# Side-chain replacements in a nanobody against a DUF2059 protein

The target surface considered here is built mostly from helices, with a short stretch of loop, and mixes hydrophobic side chains with charged and polar ones. It belongs to a DUF2059 domain-containing protein from Oryzomonas, and the binder is a nanobody (VHH) of 118 residues.

Target sequence: MKNLLSLLLLSAALLASAVPSHADDTKNDRIAATRAYLKAVPPENMAKDLTTEILKTVPPEQQAMAAETLKKALDPKFLESVTLTAMPKHFTTDEIKALTKFYTSAEGSSIMKKFGAYMADIMPAVQSRIMSTLAP

Starting nanobody: QVQLVESGGGLVQAGGSLRLSCVVSGSDIFFAIMGWYRQAPGKQRELVAAISADGNTRYVDSVKGRFTISKDNAKKTVYLQMNSLKPEDTADYFCNLLQLFSRRPTVWGQGTQVTVSS

The predicted pose of the binder on its target:
């Protein structure tokens, strides 16, 4: 009772199941992972938190103009679009999944709420240093 | 350290014109909201005009059509062109700089006096 065809079909099935791991870093896979990231870590939450912190330091008479400017600059659809371009370009599927896992953890979520305030401290200092370096 | 220096104030007859300048040092103004405020004796400081980073402007009703705010990013300077001046425009004029992506308070200049005689 020899069934060489059954052994060949079983071997082909095992080889087919081993192949998919090699294709896990396609551009489409990275885009899909980025979309899952954006669902789990919505950019509008950071935009809201940063806007709230900035407006605390704005004179009352300028708050309407500041809010309008921030709404344009921190538009969630714009932030989503930039992220969909940038993450698949620079990160692997597994790295994007690791970011999602981190920012949905207790510590990562806490850091994400604070990230806008952190960047608000960093960006002006760096820009000022660049401008002073470029001066003749 | 960011510093703002106003200039261009003075004595002018009603119906006349002045151009105020505010020169910023220690920062650029590309991403800043700049504003002009005024304070008459015994009165609260009031916004006169503001200009956003992208060049959008706002004015209080009492100066619309008479005053124009503008800026020159390369010179790090904001201007207030004041036309058809009235005695009620008499005040100390102050500029401010607001960097929206900073946790730092707005920065104020020392002011320049405008006196409009009737």
């Amino acid at each position: 009772m020899k069934n060489l065809l059954s052994l060949l079909l079983l071997s082909a099935a095992l080889l087919a199941s081993a192949v998919p791991s090699h294709a896990d870093d396609t551009k489409n896979d990275r885009i899909a992972a980025t979309r899952a990231y954006l669902k789990a870590v919505p950019p509008e939450n950071m935009a809201k938190d940063l806007t709230t912190e900035i407006l605390k330091t704005v004179p009352p008479e300028q708050q309407a103009m500041a809010a309008e400017t921030l709404k344009k600059a921190l538009d969630p659809k714009f932030l989503e679009s930039v992220t969909l371009t940038a993450m698949p370009k620079h990160f692997t599927t597994d790295e994007i999944k690791a970011l999602t896992k981190f920012y949905t953890s207790a510590e990562g979520s806490s850091i994400m709420k604070k990230f806008g305030a952190y960047m608000a401290d960093i960006m002006p200092a760096v820009q000022s240093r660049i401008m002073s370096t470029l001066a003749p | 350290q960011v510093q703002l220096v106003e200039s261009g104030g003075g004595l002018v007859q009603a119906g006349g014109s002045l151009r105020l300048s505010c020169v910023v040092s220690g920062s650029d103004i590309f991403f800043a909201i700049m504003g002009w405020y005024r304070q008459a004796p015994g009165k609260q400081r009031e916004l006169v005009a503001a200009i956003s980073a992208d060049g959008n402007t706002r004015y209080v009703d009492s100066v619309k059509g008479r005053f124009t705010i503008s800026k020159d990013n390369a010179k790090k300077t904001v201007y207030l062109q004041m036309n058809s001046l009235k005695p009620e425009d008499t005040a100390d004029y102050f500029c401010n700089l607001l960097q929206l992506f900073s946790r730092r308070p707005t920065v104020w200049g020392q002011g320049t006096q405008v006196t409009v005689s009737s």

Every structure and binding effect below comes from computation rather than experiment. Residues are numbered sequentially along each chain, without an antibody numbering scheme. Each mutant is made from, and compared with, the best design so far, called the parent. The first parent is the starting nanobody, which has no reliably modelled position on the target.

## A50H, N56Y and S102N

The mutant carrying A50H, N56Y and S102N is flagged as down in predicted affinity. It adds rings at two CDR2 positions and an amide in CDR3. Neither parent nor mutant docks convincingly, so contacts cannot explain the decline, and the parent stays.

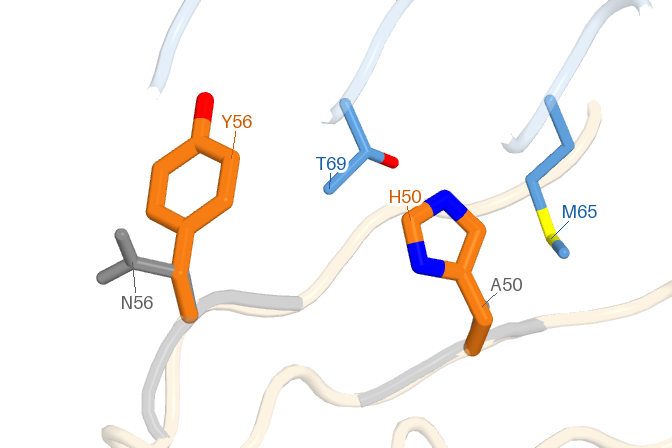
A50H and N56Y near target Met65 and Thr69, with the old binder laid onto the new pose; in the close-ups, old side chains are gray, new ones orange and target residues blue. These views use one predicted model apiece and draw its polar contacts as dashes; a bond that most other predictions lack is treated as absent in the text.

## R58K and R104F

If R58K and R104F are introduced, binding is predicted to weaken. The first keeps a positive charge in CDR2, while the second trades one in CDR3 for an aromatic ring. The binding position remains uncertain, and neither replacement is kept.

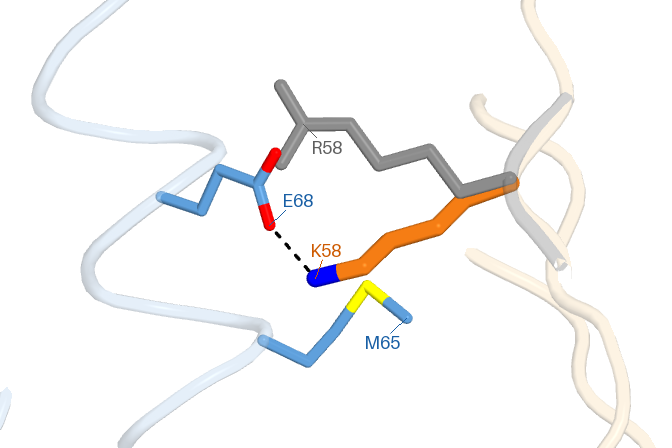
R58K near target Met65 and Glu68, with the old binder laid onto the new pose.

## D54E and R58A

The computed effect of D54E with R58A on binding is unfavorable. In CDR2, an acidic side chain grows longer and a basic one shrinks to a methyl group. There are no dependable contacts to show which matters, and the parent is unchanged.

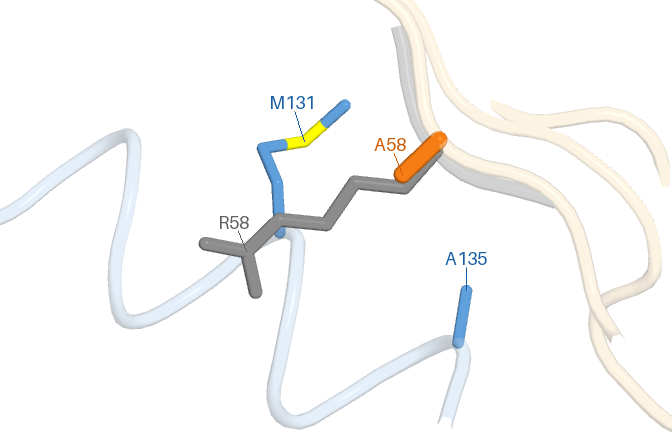
R58A near target Met131 and Ala135, with the old binder superimposed on the new pose.

## G26D, D28S and G35D

For G26D, D28S and G35D together, predicted affinity goes down. These CDR1 replacements move negative charge around and remove two glycines. Losing glycine can restrict a backbone, but without a trustworthy complex the cause stays open. The mutant is dropped.

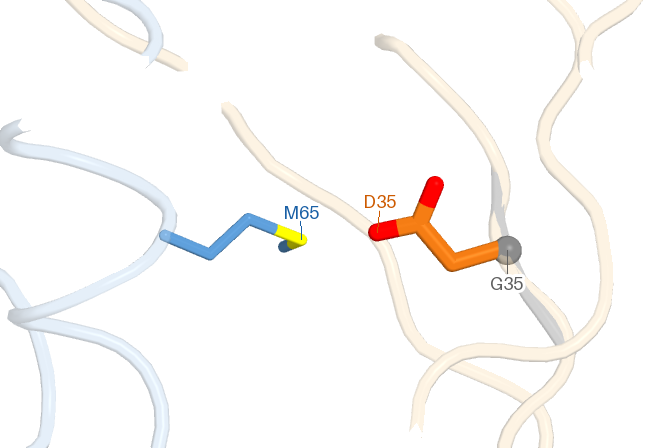
G35D near target Met65, with the old binder laid onto the new pose.

## I33G, N56V and S102G

With I33G, N56V and S102G in place, the nanobody is expected to bind more weakly. CDR1 and CDR3 each lose a side chain, and CDR2 exchanges an amide for a branched hydrocarbon. The docking is still unresolved, and the parent stays.

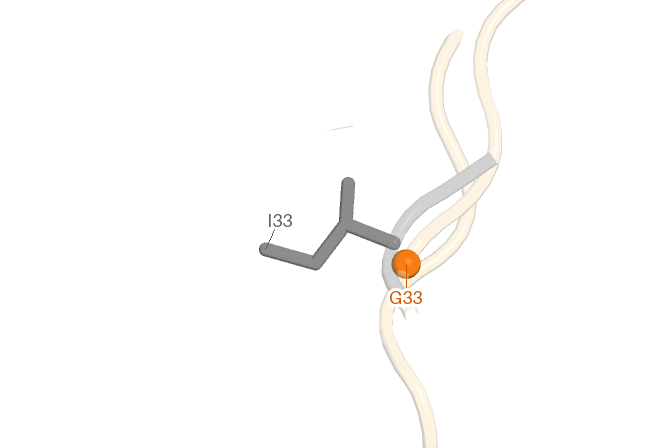
I33G, with the old binder laid onto the new pose and no target residue close enough to draw.

## F30S, R104E and T106S

F30S, R104E and T106S have an unfavorable predicted effect on binding. They remove a ring from CDR1, and reverse a charge and trim a methyl group in CDR3. No reliable interface emerges to account for the result, and none is retained.

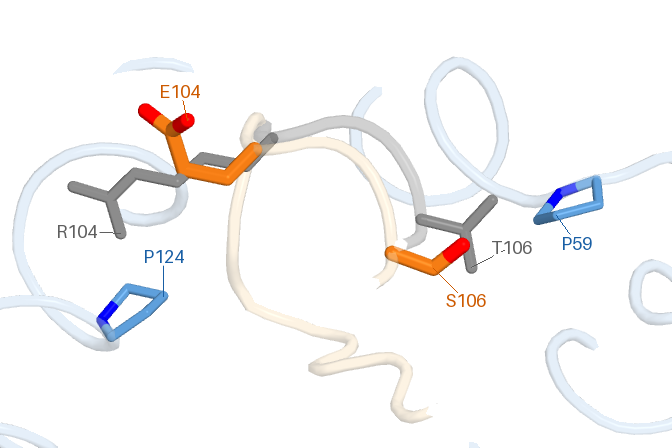
T106S and R104E with target Pro59 and Pro124.

## R104V and T106L

The pair R104V and T106L registers a fall in computed affinity. Both make CDR3 more hydrophobic, yet the nanobody still finds no well-defined place on the target. The starting sequence remains the parent.

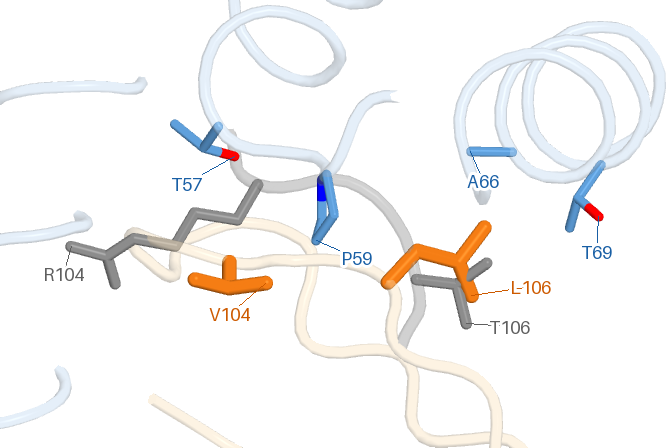
T106L and R104V near target Thr57, Pro59, Ala66 and Thr69, with the old binder superimposed on the new pose.

## S52D and S102Y

If S52D and S102Y are introduced, binding is predicted to improve. A credible complex now appears. The binder's Asp52, in CDR2, rests against target Met65. Its Tyr102, in CDR3, lies against target Met123, Pro124 and Gln127 and forms a hydrogen bond to that glutamine.

Tyrosine offers a broad packing face as well as a hydroxyl, which may help seat the loop in a way that serine, asparagine and glycine could not. The two replacements arrive together, however, so neither can take the credit alone. This mutant becomes the parent.

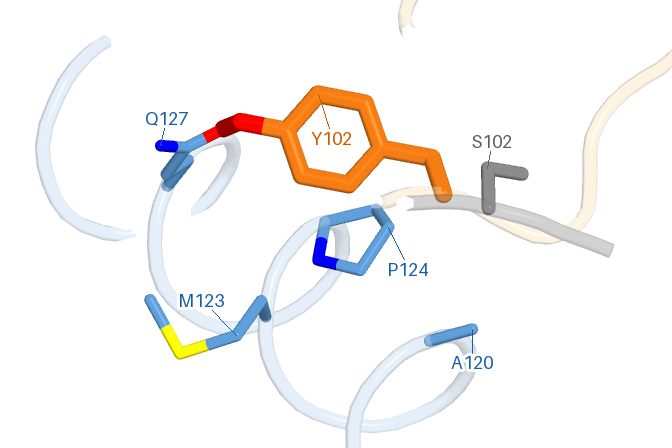
S102Y with target Ala120, Met123, Pro124 and Gln127.

## R58K, L98A and R104K

The modelled effect of R58K, L98A and R104K on binding is favorable. In the parent, binder Arg58 packs against target Ala64 and Met65 and forms a salt bridge with Glu68; Lys58 instead hydrogen-bonds to the backbone of target Glu61. In CDR3, Leu98 lies against target Gln62, whereas the smaller Ala98 meets Val58. Binder Arg104 rests on target Pro124, while Lys104 uses its backbone to hydrogen-bond to target Thr57.

The whole nanobody shifts. Its Phe31 gains target Thr69 and Ala73, and its Ile33 gains Gln62. Meanwhile its Leu47 leaves target Gln62, and its Leu100 and Phe101 leave Leu70. The benefit may come from this overall reseating, since R58K was also part of an earlier mutant that fared worse. All three replacements carry forward.

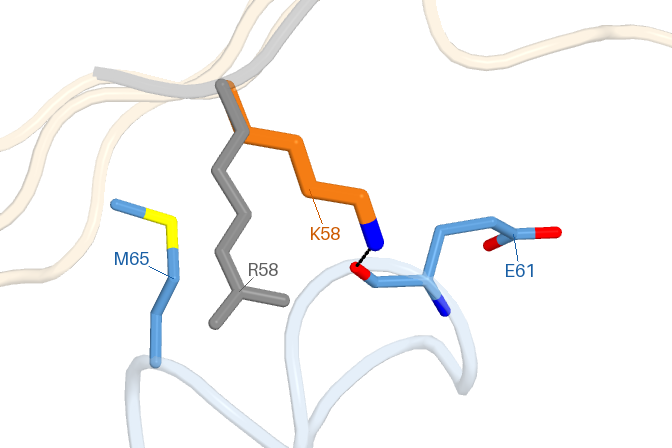
R58K near target Glu61 and Met65, with the old binder laid onto the new pose.

## F30S and R103K

Predicted affinity reads as essentially flat for F30S with R103K. Binder position 30, in CDR1, makes no lasting contact as either phenylalanine or serine. In CDR3, Arg103 packs against target Ala120, while Lys103 only grazes Ala117 and Ala120. Both positions seem peripheral in this arrangement, and the parent is retained.

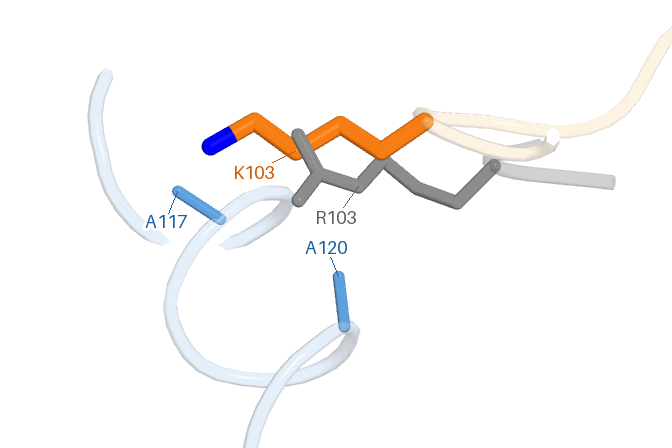
R103K with target Ala117 and Ala120.

## I51Q, K58Q and Y102N

Introducing I51Q, K58Q and Y102N is expected to weaken binding. The CDR2 contacts hardly change: binder residue 51 still brushes target Met65, and Gln58 keeps the hydrogen bond to the backbone of target Glu61. In the parent, Tyr102 now covers target Leu50, Glu53 and Gly116, but Asn102 holds no steady contact.

Binder Leu100 and Phe101 regain target Leu70, while Phe31 loses Thr69 and Ala73 and Ile33 loses Gln62. Removal of the tyrosine ring is a plausible cause, although it is not tested alone. The parent stays.

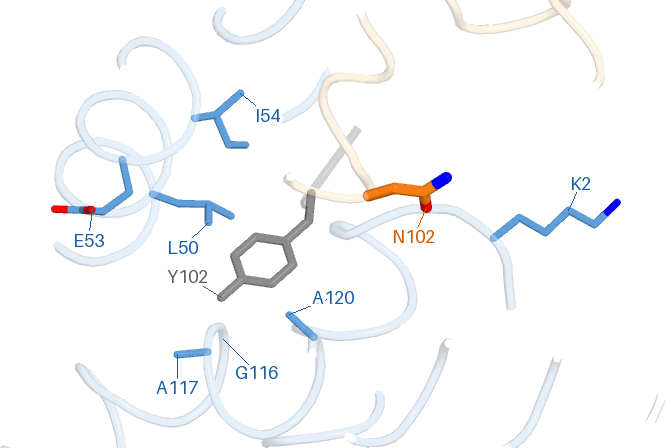
Y102N with target Lys2, Leu50, Glu53, Ile54, Gly116, Ala117 and Ala120.

## I33V, L100Y and Y102F

The predicted effect of I33V, L100Y and Y102F is strongly unfavorable. In the parent, binder Ile33 packs against target Gln62, Met65 and Ala66, Leu100 against Ile54, Ala66 and Thr69, and Tyr102 against Leu50, Glu53 and Gly116. The mutant no longer docks reliably.

Valine may underfill its site, tyrosine may crowd the space leucine occupied, and phenylalanine lacks a hydroxyl. These possibilities cannot be separated, and the mutant is discarded.

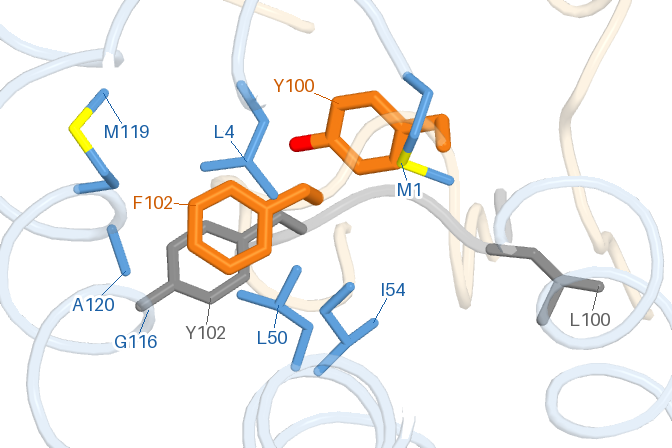
Y102F and L100Y with target Met1, Leu4, Leu50, Ile54, Gly116, Met119 and Ala120.

## Q99R and R103K

The mutant with Q99R and R103K is marked as sharply up in predicted affinity. Neither CDR3 replacement explains this directly. Binder position 99 has no stable target contact before or after, and position 103 goes from packing against target Ala120 to lightly touching Thr57.

The gains lie next door: binder Leu100 adds target Leu70, and Phe101 adds Gly116 and Ala117. The replacements may therefore alter how the loop presents its hydrophobic residues. R103K made little difference alongside F30S, which hints at a role for Arg99, but Q99R is never tried alone. Both enter the new parent.

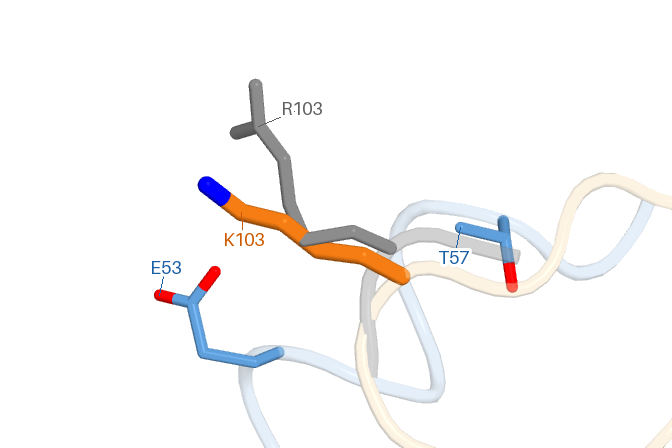
R103K near target Glu53 and Thr57, with the old binder superimposed on the new pose.

## D52T and Y102W

If D52T and Y102W are introduced, binding is predicted to weaken greatly. Binder Thr52 meets target Met65 much as Asp52 does. The parent's Tyr102 lies against target Leu50, Glu53, Lys113 and Lys114; Trp102 keeps Leu50 and Glu53 but exchanges the lysines for Gly116 and Ala120.

Binder Lys103 also picks up target Ala120, while Phe101 loses Gly116, Ala117 and Ala120. The larger ring appears to displace its neighbor, though losing the charge of Asp52 could also contribute. The parent is kept.

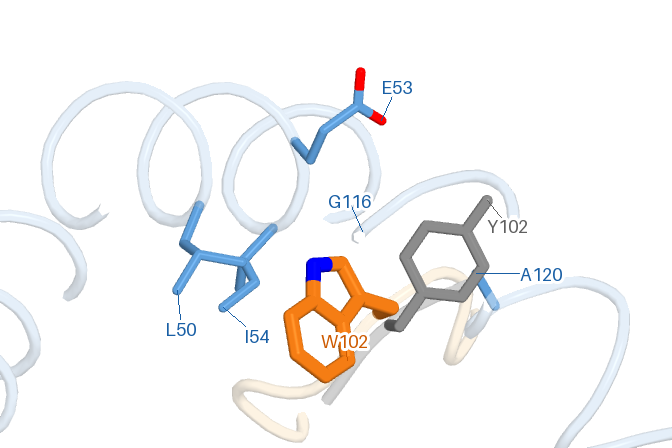
Y102W near target Leu50, Glu53, Ile54, Gly116 and Ala120, with the old binder laid onto the new pose.

## L100T and Y102N

L100T with Y102N has a severely unfavorable computed effect on binding. The parent's Leu100 sits against target Ile54, Ala66, Thr69 and Leu70, and its Tyr102 spans Leu50, Glu53, Lys113 and Lys114. With smaller, polar side chains at both positions, the complex loses its defined arrangement. CDR3 probably has too little nonpolar surface left to hold these helices, and the mutant is set aside.

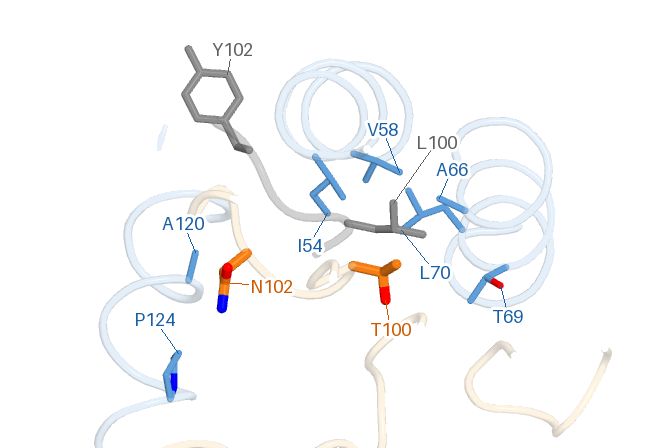
L100T and Y102N with target Ile54, Val58, Ala66, Thr69, Leu70, Ala120 and Pro124.

## N56Q and Y102K

For N56Q with Y102K, predicted affinity drops steeply. In CDR2, Asn56 skims target Met65 and Lys72, and Gln56 skims only Met65. Binder Lys102 gives up the tyrosine's packing and forms a salt bridge with target Asp121.

CDR1 also changes partners: binder Phe31 leaves target Thr69, Leu70 and Ala73 for Met123 and Pro124, and Asp28 reaches Pro124. The new charge pair apparently cannot make up for the lost packing. Neither replacement is kept.

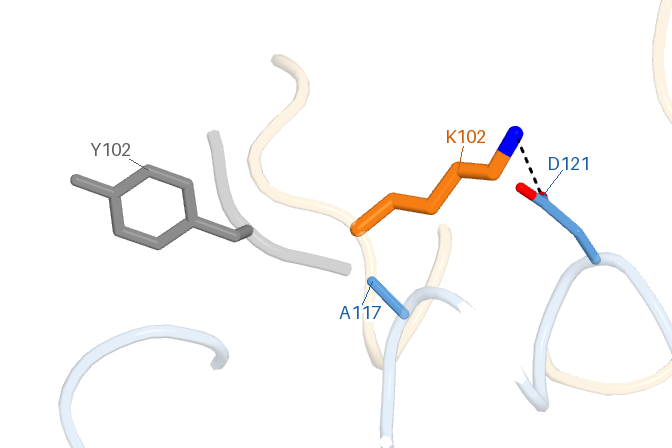
Y102K near target Ala117 and Asp121, with the old binder laid onto the new pose.

## The resulting design

The best design overall is the Q99R and R103K mutant, which also inherits S52D, R58K, L98A, S102Y and R104K. It has a confidently modelled interface and is predicted to bind far better than the starting nanobody.

Final nanobody: QVQLVESGGGLVQAGGSLRLSCVVSGSDIFFAIMGWYRQAPGKQRELVAAIDADGNTKYVDSVKGRFTISKDNAKKTVYLQMNSLKPEDTADYFCNLARLFYKKPTVWGQGTQVTVSS

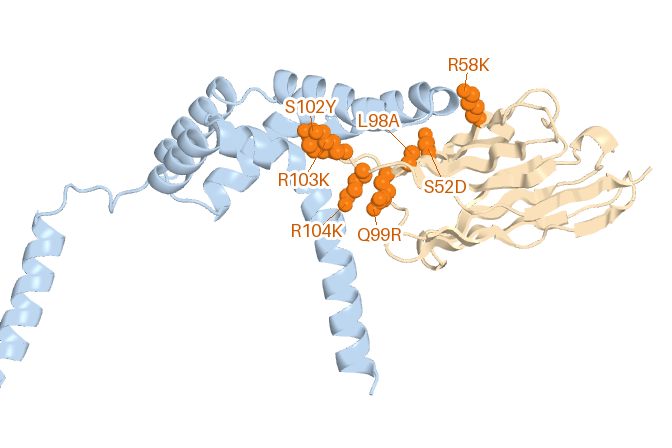
The whole final complex, with the target pale blue, the binder pale orange and side chains that differ from the start as orange spheres.

## What this target wants from a binder

The predictions favor a hydrophobic and aromatic stretch in CDR3. Binder Leu100 fits against target Ile54, Ala66, Thr69 and Leu70, Phe101 covers the small residues Gly116, Ala117 and Ala120, and Tyr102 reaches Leu50, Glu53, Lys113 and Lys114. The preferred loop also has a small Ala98 against target Val58, plus Arg99 and Lys103, whose influence seems indirect. In CDR1, Phe31 and Ile33 extend the nonpolar packing along the target helix from Gln62 to Ala73, while Ala50 and Asp52 of CDR2 meet target Met65.

Polar partners surround this packing. Binder Asp54 pairs with target Lys72, and Lys104 with Asp121. Binder Lys58 hydrogen-bonds to the backbone of target Glu61, Asn96 to Gln62, and Lys104 and Thr106 to Thr57. The framework helps too, with Tyr37 bonding to target Glu61 and Gln62, Leu47 resting on Glu61, and Trp108 on Pro59.

The models argue against replacing binder Leu100 with tyrosine or threonine, or Tyr102 with asparagine, lysine, phenylalanine or tryptophan. Each of these came with other replacements, so the individual penalties are uncertain. Taken together, they favor keeping the size and shape of these side chains, even when a replacement offers a larger ring or a new salt bridge.